Biochemist: The target is a SET domain-containing protein from Pseudomonadota, possibly a single domain of it: MTIQSPSVYIKDTGTTKGRGAYASRPHAKGETVEACPVVLFTGSYTSIPEEVRKLLFNWGVLAHTTSGHCLALGYGSMYNHENPANMRYEADVELRLLRFVAIRDIAADEELTVNYNAVGGGHVSERDTWFTGQGVEPYAAESDA

The starting antibody Fv is: VH: QVQLVQSGAEVKKPGSSVKVSCKASGGSIIDMYLSWVRQAPGQGLEWMGWIIPVEDKTNYAQKFQGRVIITADESSNTAYMELNSLKSEDTAVYYCAKDELINDPDSPHLGTLVLYIWGQGTMVTVSS VL: DIVLTQTPLSLPVSLGDQASISCRSSQSLLNSDGNTYLHWYLQKPGQSPKLLIYKVSNRLSGVPDRFSGSGSGTDFTLKISRVEAEDLGVYFCSQLGDGLRSTFGAGTKLELK

Modelled complex:
Amino acid sequence: MTIQSPSVYIKDTGTTKGRGAYASRPHAKGETVEACPVVLFTGSYTSIPEEVRKLLFNWGVLAHTTSGHCLALGYGSMYNHENPANMRYEADVELRLLRFVAIRDIAADEELTVNYNAVGGGHVSERDTWFTGQGVEPYAAESDA
Amino acid sequence: QVQLVQSGAEVKKPGSSVKVSCKASGGSIIDMYLSWVRQAPGQGLEWMGWIIPVEDKTNYAQKFQGRVIITADESSNTAYMELNSLKSEDTAVYYCAKDELINDPDSPHLGTLVLYIWGQGTMVTVSS
Amino acid sequence: DIVLTQTPLSLPVSLGDQASISCRSSQSLLNSDGNTYLHWYLQKPGQSPKLLIYKVSNRLSGVPDRFSGSGSGTDFTLKISRVEAEDLGVYFCSQLGDGLRSTFGAGTKLELK
């Protein structure tokens, strides 16, 4: 399998989020935006340096186990949180990839986001106020009335 | 806000089947991890299985393997749990529940998977 | 399959008492990643279960500090330092195992004497 560079660029968001990843071109719903090779960590979480821990994904959940963490190479660690987000992610266990997939049409120059509180990143989650100070603001939906 | 709203109570005879629905709002069911959990009167919680609709995968507790079918329909934003060959001991409240990742303040990216959003429950009574 | 055994099944208390609820697992819940995926839920009468504590000892945001969880390996405890009326209901421990398969204890009913 050949992995091509993604159509993604990085810039300062001008917010407490810091840097963000943006679409260089439109992406259709269902399109793979980036396929990221992963570095897997299967040992104790606390043995991993703190700055690396901040970047890890829960590989175990994605692979349907209870353990394992991964560092997504490429831009995988650069996608900011949004609720709802415009991408989901999934593990390709055989190829050891984390695949970021558009869940709606994404315009060029739109920020590419995942939901840190949703398994697989894409769907709406309950509001989570602990994100304050991480550069990420949880999305809270208006009343559904 | 994500909400899960289940179908109404059902009374069934032994040997029949029941199909309970779980309609999601505030989010798309195709992207959710959903479990079904039941609770017999005066008893504890019993996990029945999960569905990951976007992966088209299910996993069932051994006790229910062969009797339970969990499905999801993206167009109606609804999950279903069908339990076949009903017996009196299947009398219970049936819940659907959505998983979420709960992040520690010190580990914002490494969420813990928990059953966080629960439907209101559906009473299924199996009697002759 | 992992079995969670809770004791006691019923715990009568007076308001202001300390309460202690035990959950015992049929095998160690210590994960190779160093975490223990043992959680506690409260189900109030007529309501769905609500998460209180995740990974043994971590209180969910909004859960009062009178709730504390502890334990390791096969033995786990939920304590309430001073029981209030809003704490009454049934407490369940749960674990998440391989294959993302959950199991629950039978529950402990916290009720007034």

Structural biologist: All structures and effects on binding discussed here are computed rather than measured.

Biochemist: Numbering each chain sequentially, with H: for heavy, L: for light and no prefix for the target, the first step is H:Y33M with H:N103W. What happens?

Structural biologist: H:Y33 in CDR-H1 rests against V119, while H:N103 in CDR-H3 hydrogen-bonds to N117 and touches W130. The calculation strongly disfavors the pair. No reliable complex emerges, so contacts cannot explain why, and the starting sequence remains the working design.

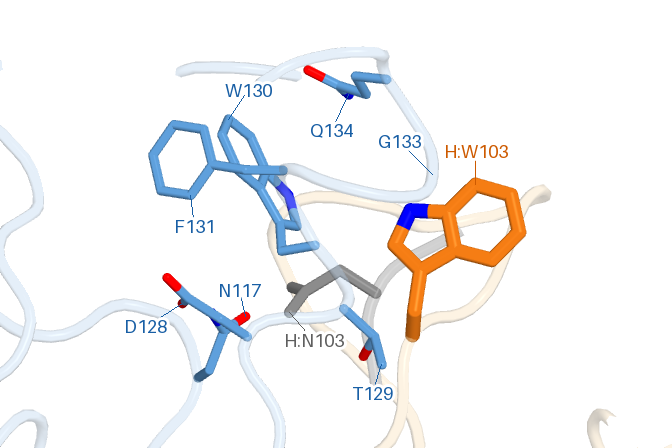
H:N103W near N117, W130 and Q134, with the old side chain gray, the new one orange and target residues blue. Only one of the repeated predictions is pictured each time, with dashes for its possible hydrogen bonds; only those that persist from model to model count as bonds in the text.

Biochemist: What about H:H109K with L:L60W?

Structural biologist: H:H109 in CDR-H3 touches K54 and Y116 and hydrogen-bonds to the K54 backbone; L:L60 in CDR-L2 has no consistent partner. This variant is more likely to bind, by the model, and becomes the working design. The lysine lies along L55, L56, F57 and Y116, pairing its backbone with that of N58, and the tryptophan reaches R127. Either gain may outweigh the loss of a backbone bond between H:L101 and N117.

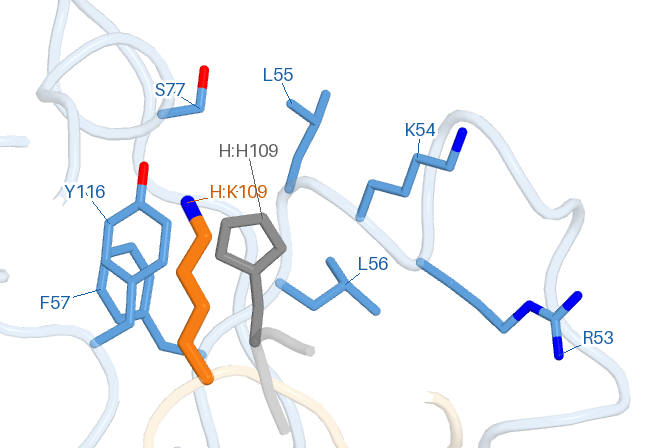
H:H109K among K54, L55, L56, F57 and Y116.

Biochemist: How do L:Y37N and L:L100F fare on that background?

Structural biologist: L:Y37 in CDR-L1 leans on T66, and L:L100 in CDR-L3 on H64. The step is expected to hurt. Phenylalanine touches V61 and H64, but the shorter asparagine loses the target, and L:N31 and L:D98 stop hydrogen-bonding to T66. A loosened grip around T66 may be the cost.

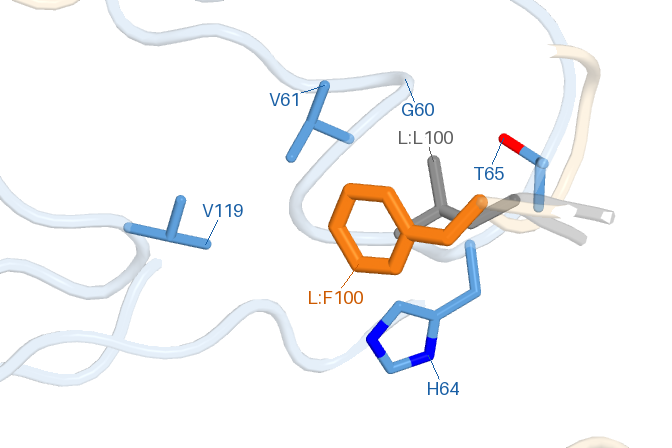
L:L100F beside V61, H64 and T65.

Biochemist: And H:E55T with L:D33N?

Structural biologist: H:E55 in CDR-H2 hydrogen-bonds to H64, and L:D33 in CDR-L1 sits against S67 and H69. The result is computed to be highly unfavorable. Both substitutions remove a negative charge, but without a credible structure the cause stays open.

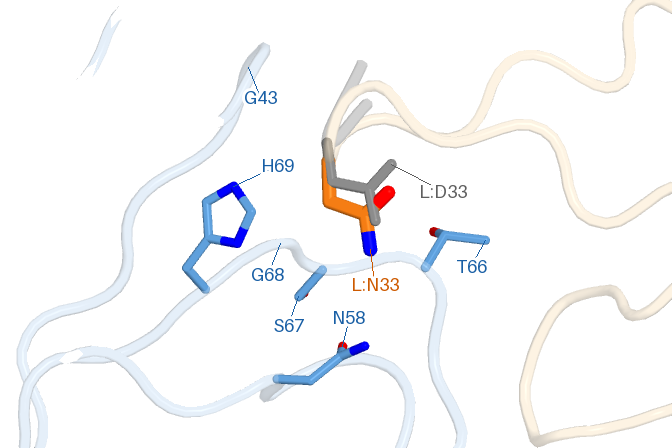
L:D33N near S67, G68 and H69.

Biochemist: Suppose H:Y33F comes with the reversion H:K109H.

Structural biologist: H:Y33 touches V119, and H:K109 contacts L55 through N58 and Y116. By the model, this design is much less likely to bind. Phenylalanine keeps V119, while histidine turns toward Y45, R53 and H69, retaining L56 but leaving F57, N58 and Y116. Lysine probably fits that site better, though the missing tyrosine hydroxyl could also matter.

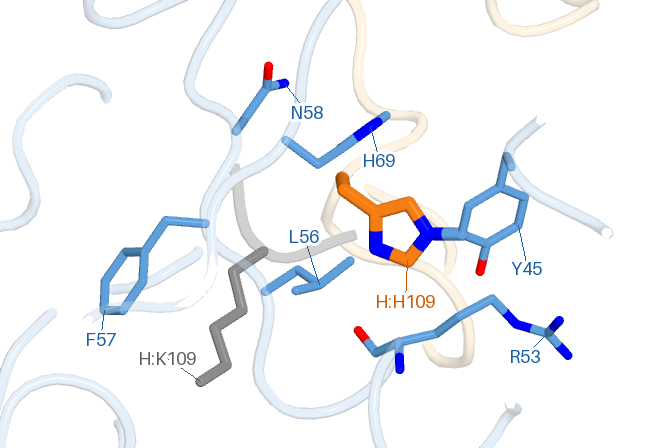
H:K109H near Y45, R53, L56 and H69, with the old binder laid onto the new pose.

Biochemist: What do H:G111D and L:D33E do?

Structural biologist: The backbone of H:G111 in CDR-H3 bonds to N58, and L:D33 touches S67 and H69. The calculation disfavors this step. The N58 bond survives, and the longer glutamate adds hydrogen bonds to Y45, G68 and H69. However, L:N31 loses T66 and S67, and H:N103 loses its bond to the Y116 backbone, which may offset those gains.

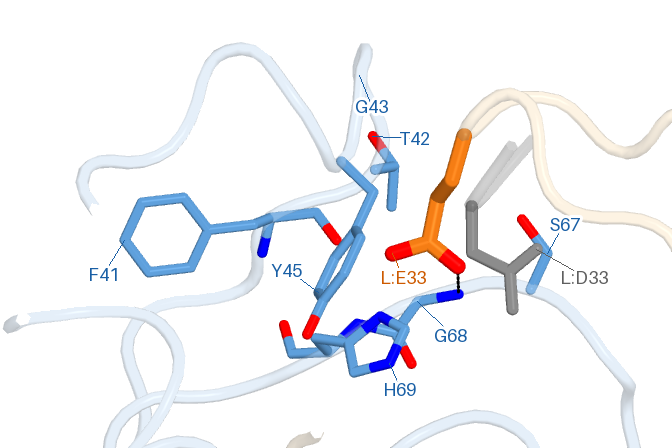
L:D33E beside Y45, S67, G68 and H69.

Biochemist: Next come H:N103F and H:S107F, both in CDR-H3.

Structural biologist: H:N103 bonds to the Y116 backbone and lies against W130; H:S107 only grazes Y45. The pair is computed to be unfavorable. H:F103 meets T129 instead, and H:F107 lies against E50, R53 and K54. The binder shifts, perhaps to accommodate the rings, and L:W60 parts from R127.

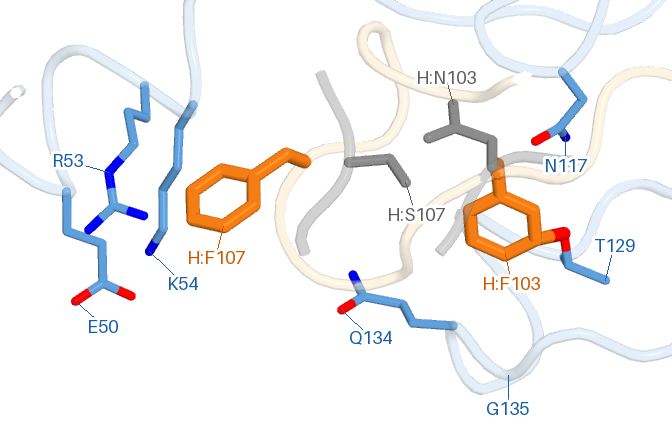
H:N103F and H:S107F with E50, R53, K54 and T129.

Biochemist: How about H:K109M with L:G97Y?

Structural biologist: H:K109 occupies its site by F57 and Y116, and L:G97 in CDR-L3 just brushes T66. Together they are expected to hurt badly, and no trustworthy arrangement is predicted. Methionine lacks lysine's charged tip, and tyrosine may not fit where glycine sits, but both explanations are conjecture.

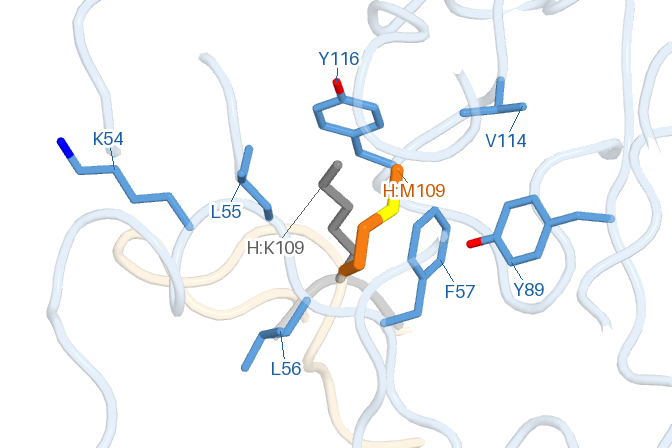
H:K109M among L55, L56, F57 and Y116.

Biochemist: What follows from H:Y33I and H:W50S?

Structural biologist: H:Y33 contacts V119, and H:W50 in CDR-H2 rests on H64. The model makes this variant far less likely to bind and cannot place it with confidence. Removing both aromatic rings plausibly takes away surface that supports those target loops.

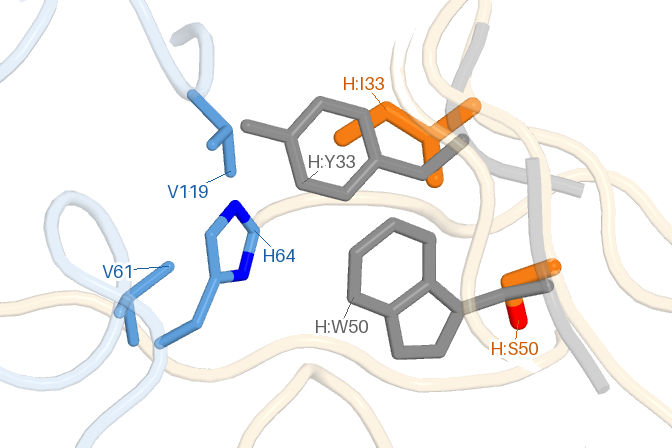
H:Y33I and H:W50S near V61, H64 and V119.

Biochemist: And H:V54D paired with H:N103W?

Structural biologist: H:V54 in CDR-H2 touches R88, while H:N103 engages Y116 and W130. This combination is heavily disfavored by the calculation. Aspartate could in principle pair with R88, but there is no dependable structure to show it. Tryptophan at H:103 is a suspect shared with the first step, although it never appears alone.

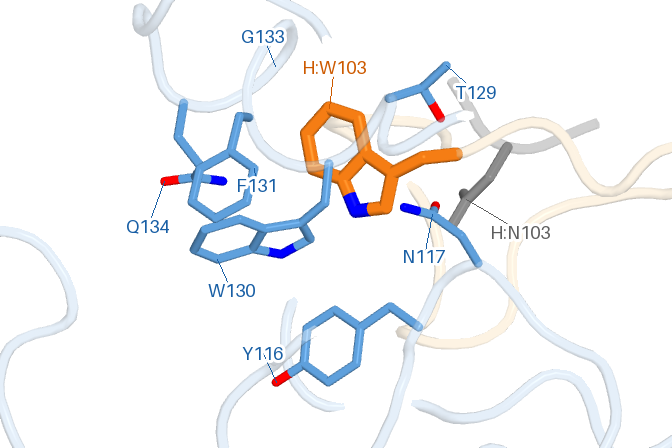
H:N103W beside Y116, N117 and W130.

Biochemist: What happens with H:K109Q and L:N31T?

Structural biologist: H:K109 spans L55 through N58 and Y116; L:N31 in CDR-L1 hydrogen-bonds to T66 and touches S67. Binding becomes less likely, by the model. Glutamine keeps only F57 and Y116, threonine scarcely reaches T66 or S67, and the H:N103 bond to Y116 disappears. Thinner contact at both sites is the likely reason.

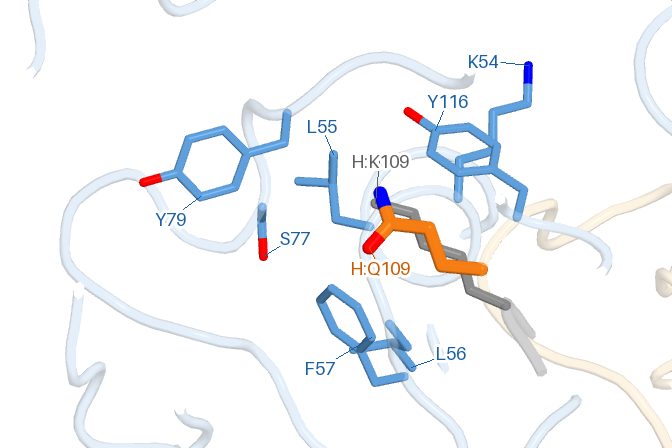
H:K109Q near L55, F57, S77 and Y116.

Biochemist: How does H:P108V with L:L100V turn out?

Structural biologist: H:P108 in CDR-H3 has no persistent target contact at this stage, and L:L100 touches H64. The substitutions are computed to be very unfavorable, leaving the binding geometry uncertain. Proline may hold the loop in shape, and valine at L:100 may fall short of H64.

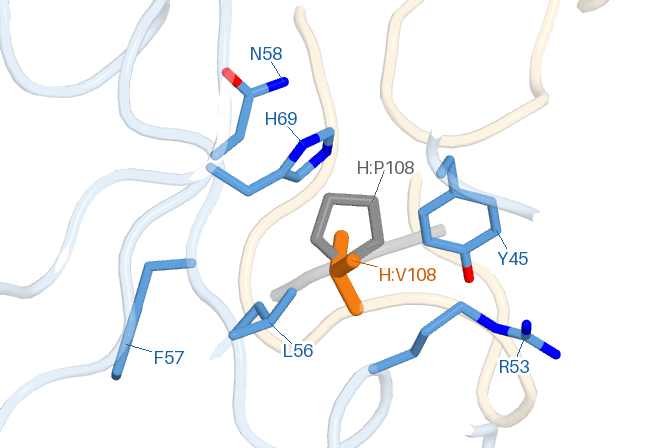
H:P108V with Y45, R53, L56 and H69.

Biochemist: What about H:N103Y and L:D98Q?

Structural biologist: H:N103 bonds to the Y116 backbone beside W130, and L:D98 in CDR-L3 hydrogen-bonds to T66. The calculation disfavors them by a wide margin and gives no convincing complex. Both replace short polar side chains with larger ones, which might spoil the spacing of those bonds.

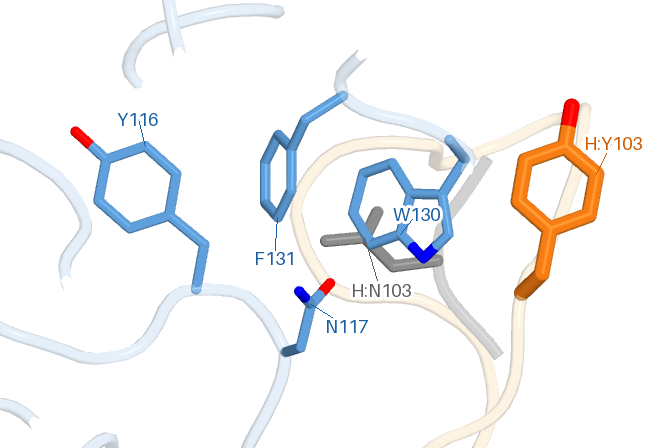
H:N103Y near Y116, N117, W130 and F131.

Biochemist: And H:N103M together with H:K109F?

Structural biologist: Both existing residues contact Y116, with H:N103 also on W130 and H:K109 along L55 through N58. This step is expected to hurt greatly. Methionine retains W130 but loses the hydrogen bond, phenylalanine touches only K54, and L:W60 loses R127. Hydrophobic bulk seems a poor replacement for the polar groups here.

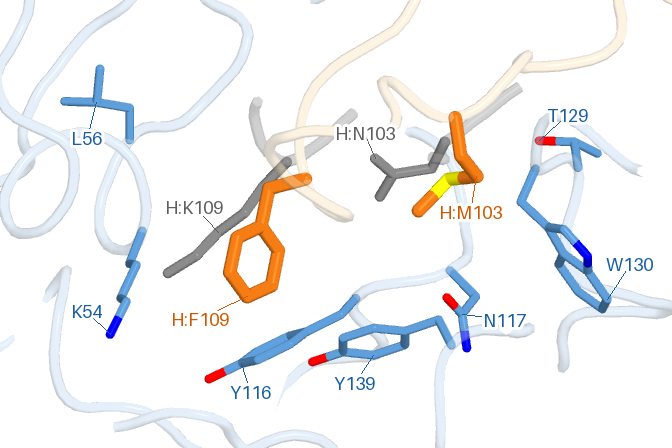
H:K109F and H:N103M with K54, Y116 and W130.

Biochemist: What comes of H:I52R with H:L101G?

Structural biologist: H:I52 in CDR-H2 sits against H64, and H:L101 in CDR-H3 against A118 and V119. The calculation strongly favors the pair, and both enter the working design. Arginine hydrogen-bonds to the G120 backbone, glycine pairs its backbone with that of N117, and H:D31 gains contact with G121 and bonds to the G122 and H123 backbones. Meanwhile H:Y33 leaves V119, and H:E55 and H:K57 leave H64.

This glycine-rich target loop offers exposed backbone, which suits a long hydrogen-bond donor like arginine. Removing the leucine may also let CDR-H3 settle closer, but neither substitution can be credited alone.

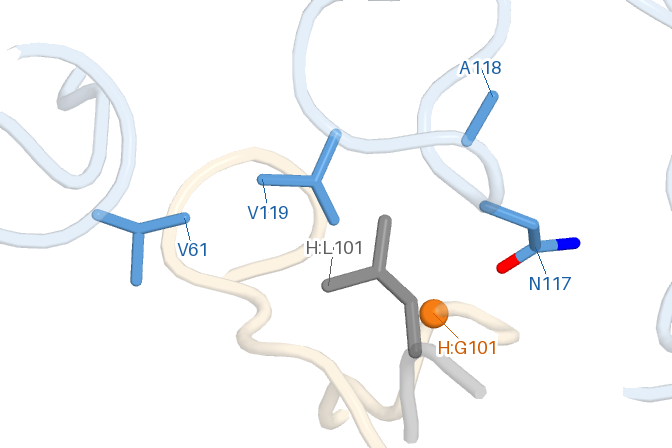
H:L101G beside N117, A118 and V119.

Biochemist: From there, what do H:D106E and H:T112I do?

Structural biologist: Both lie in CDR-H3, where H:D106 touches E50 and forms a salt bridge with R53, and H:T112 skims N58, V61 and V119. The change is computed to be unfavorable. Glutamate hardly touches R53 or K54, isoleucine adds nothing, and H:D104 loses its hydrogen bond to Y45. The salt bridge may depend on aspartate's length as well as its charge.

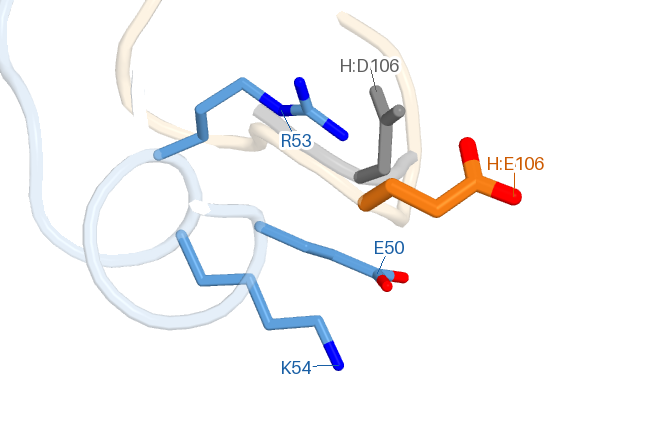
H:D106E near E50, R53 and K54.

Biochemist: How about H:L113F with L:S32Y?

Structural biologist: H:L113 in CDR-H3 contacts V61 and V119, and L:S32 in CDR-L1 pairs its backbone with that of S44. The variant is about as likely to bind, by the model, so the working design stays. Tyrosine trades S44 for S67, G68 and H69, phenylalanine keeps only V119, and CDR-H3 gives up some contact with Y45, E50 and N58. Gains and losses appear to cancel.

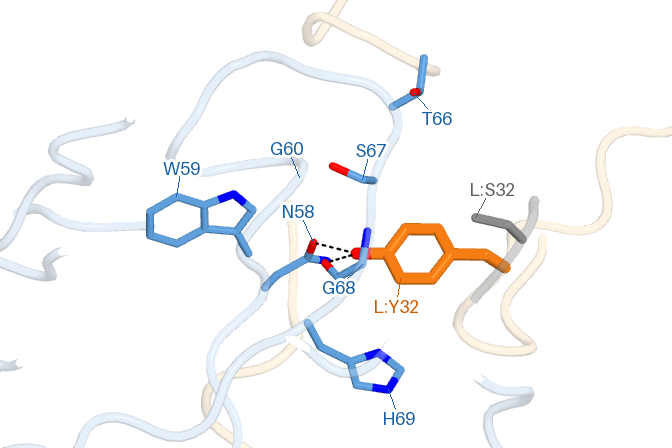
L:S32Y beside S67, G68 and H69.

Biochemist: Which design comes out best overall?

Structural biologist: The one carrying H:I52R, H:L101G, H:H109K and L:L60W, which is far more likely to bind than the start, by the model, and has a confidently predicted interface: VH: QVQLVQSGAEVKKPGSSVKVSCKASGGSIIDMYLSWVRQAPGQGLEWMGWIRPVEDKTNYAQKFQGRVIITADESSNTAYMELNSLKSEDTAVYYCAKDEGINDPDSPKLGTLVLYIWGQGTMVTVSS VL: DIVLTQTPLSLPVSLGDQASISCRSSQSLLNSDGNTYLHWYLQKPGQSPKLLIYKVSNRWSGVPDRFSGSGSGTDFTLKISRVEAEDLGVYFCSQLGDGLRSTFGAGTKLELK

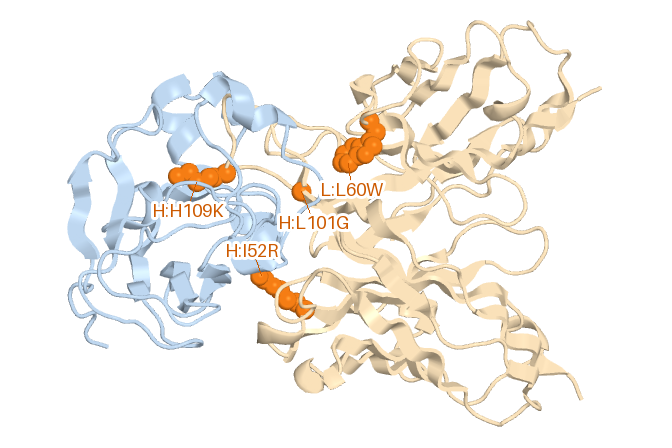
The whole final complex, with the target pale blue, the binder pale orange and side chains that differ from the start as orange spheres.

Biochemist: So what does this target want from a binder?

Structural biologist: The predictions favor an interface centered on CDR-H3 and rich in hydrogen bonds to target backbone, though paired substitutions make each position's role an inference. Along N117 to H123, they favor arginine at H:52 together with glycine at H:101, supported by H:D31. Along L55 to N58 and Y116, they favor a long, flexible lysine at H:109, which arrives together with tryptophan at L:60 against R127.

They also favor keeping short polar side chains: H:N103 by Y116 and W130, H:D106 opposite R53, and L:N31 and L:D98 near T66 and S67. Hydrophobic contact comes from H:L110 on Y45 and F57, H:L113 on V61 and V119, and the rings of H:Y33 and H:W50 at H64.

The combinations to avoid, by these predictions, enlarge H:103, replace the lysine at H:109 or the proline before it, strip those aromatic rings, or disturb the light chain around T66. Extra contacts at one position are not expected to help when they cost its neighbors theirs.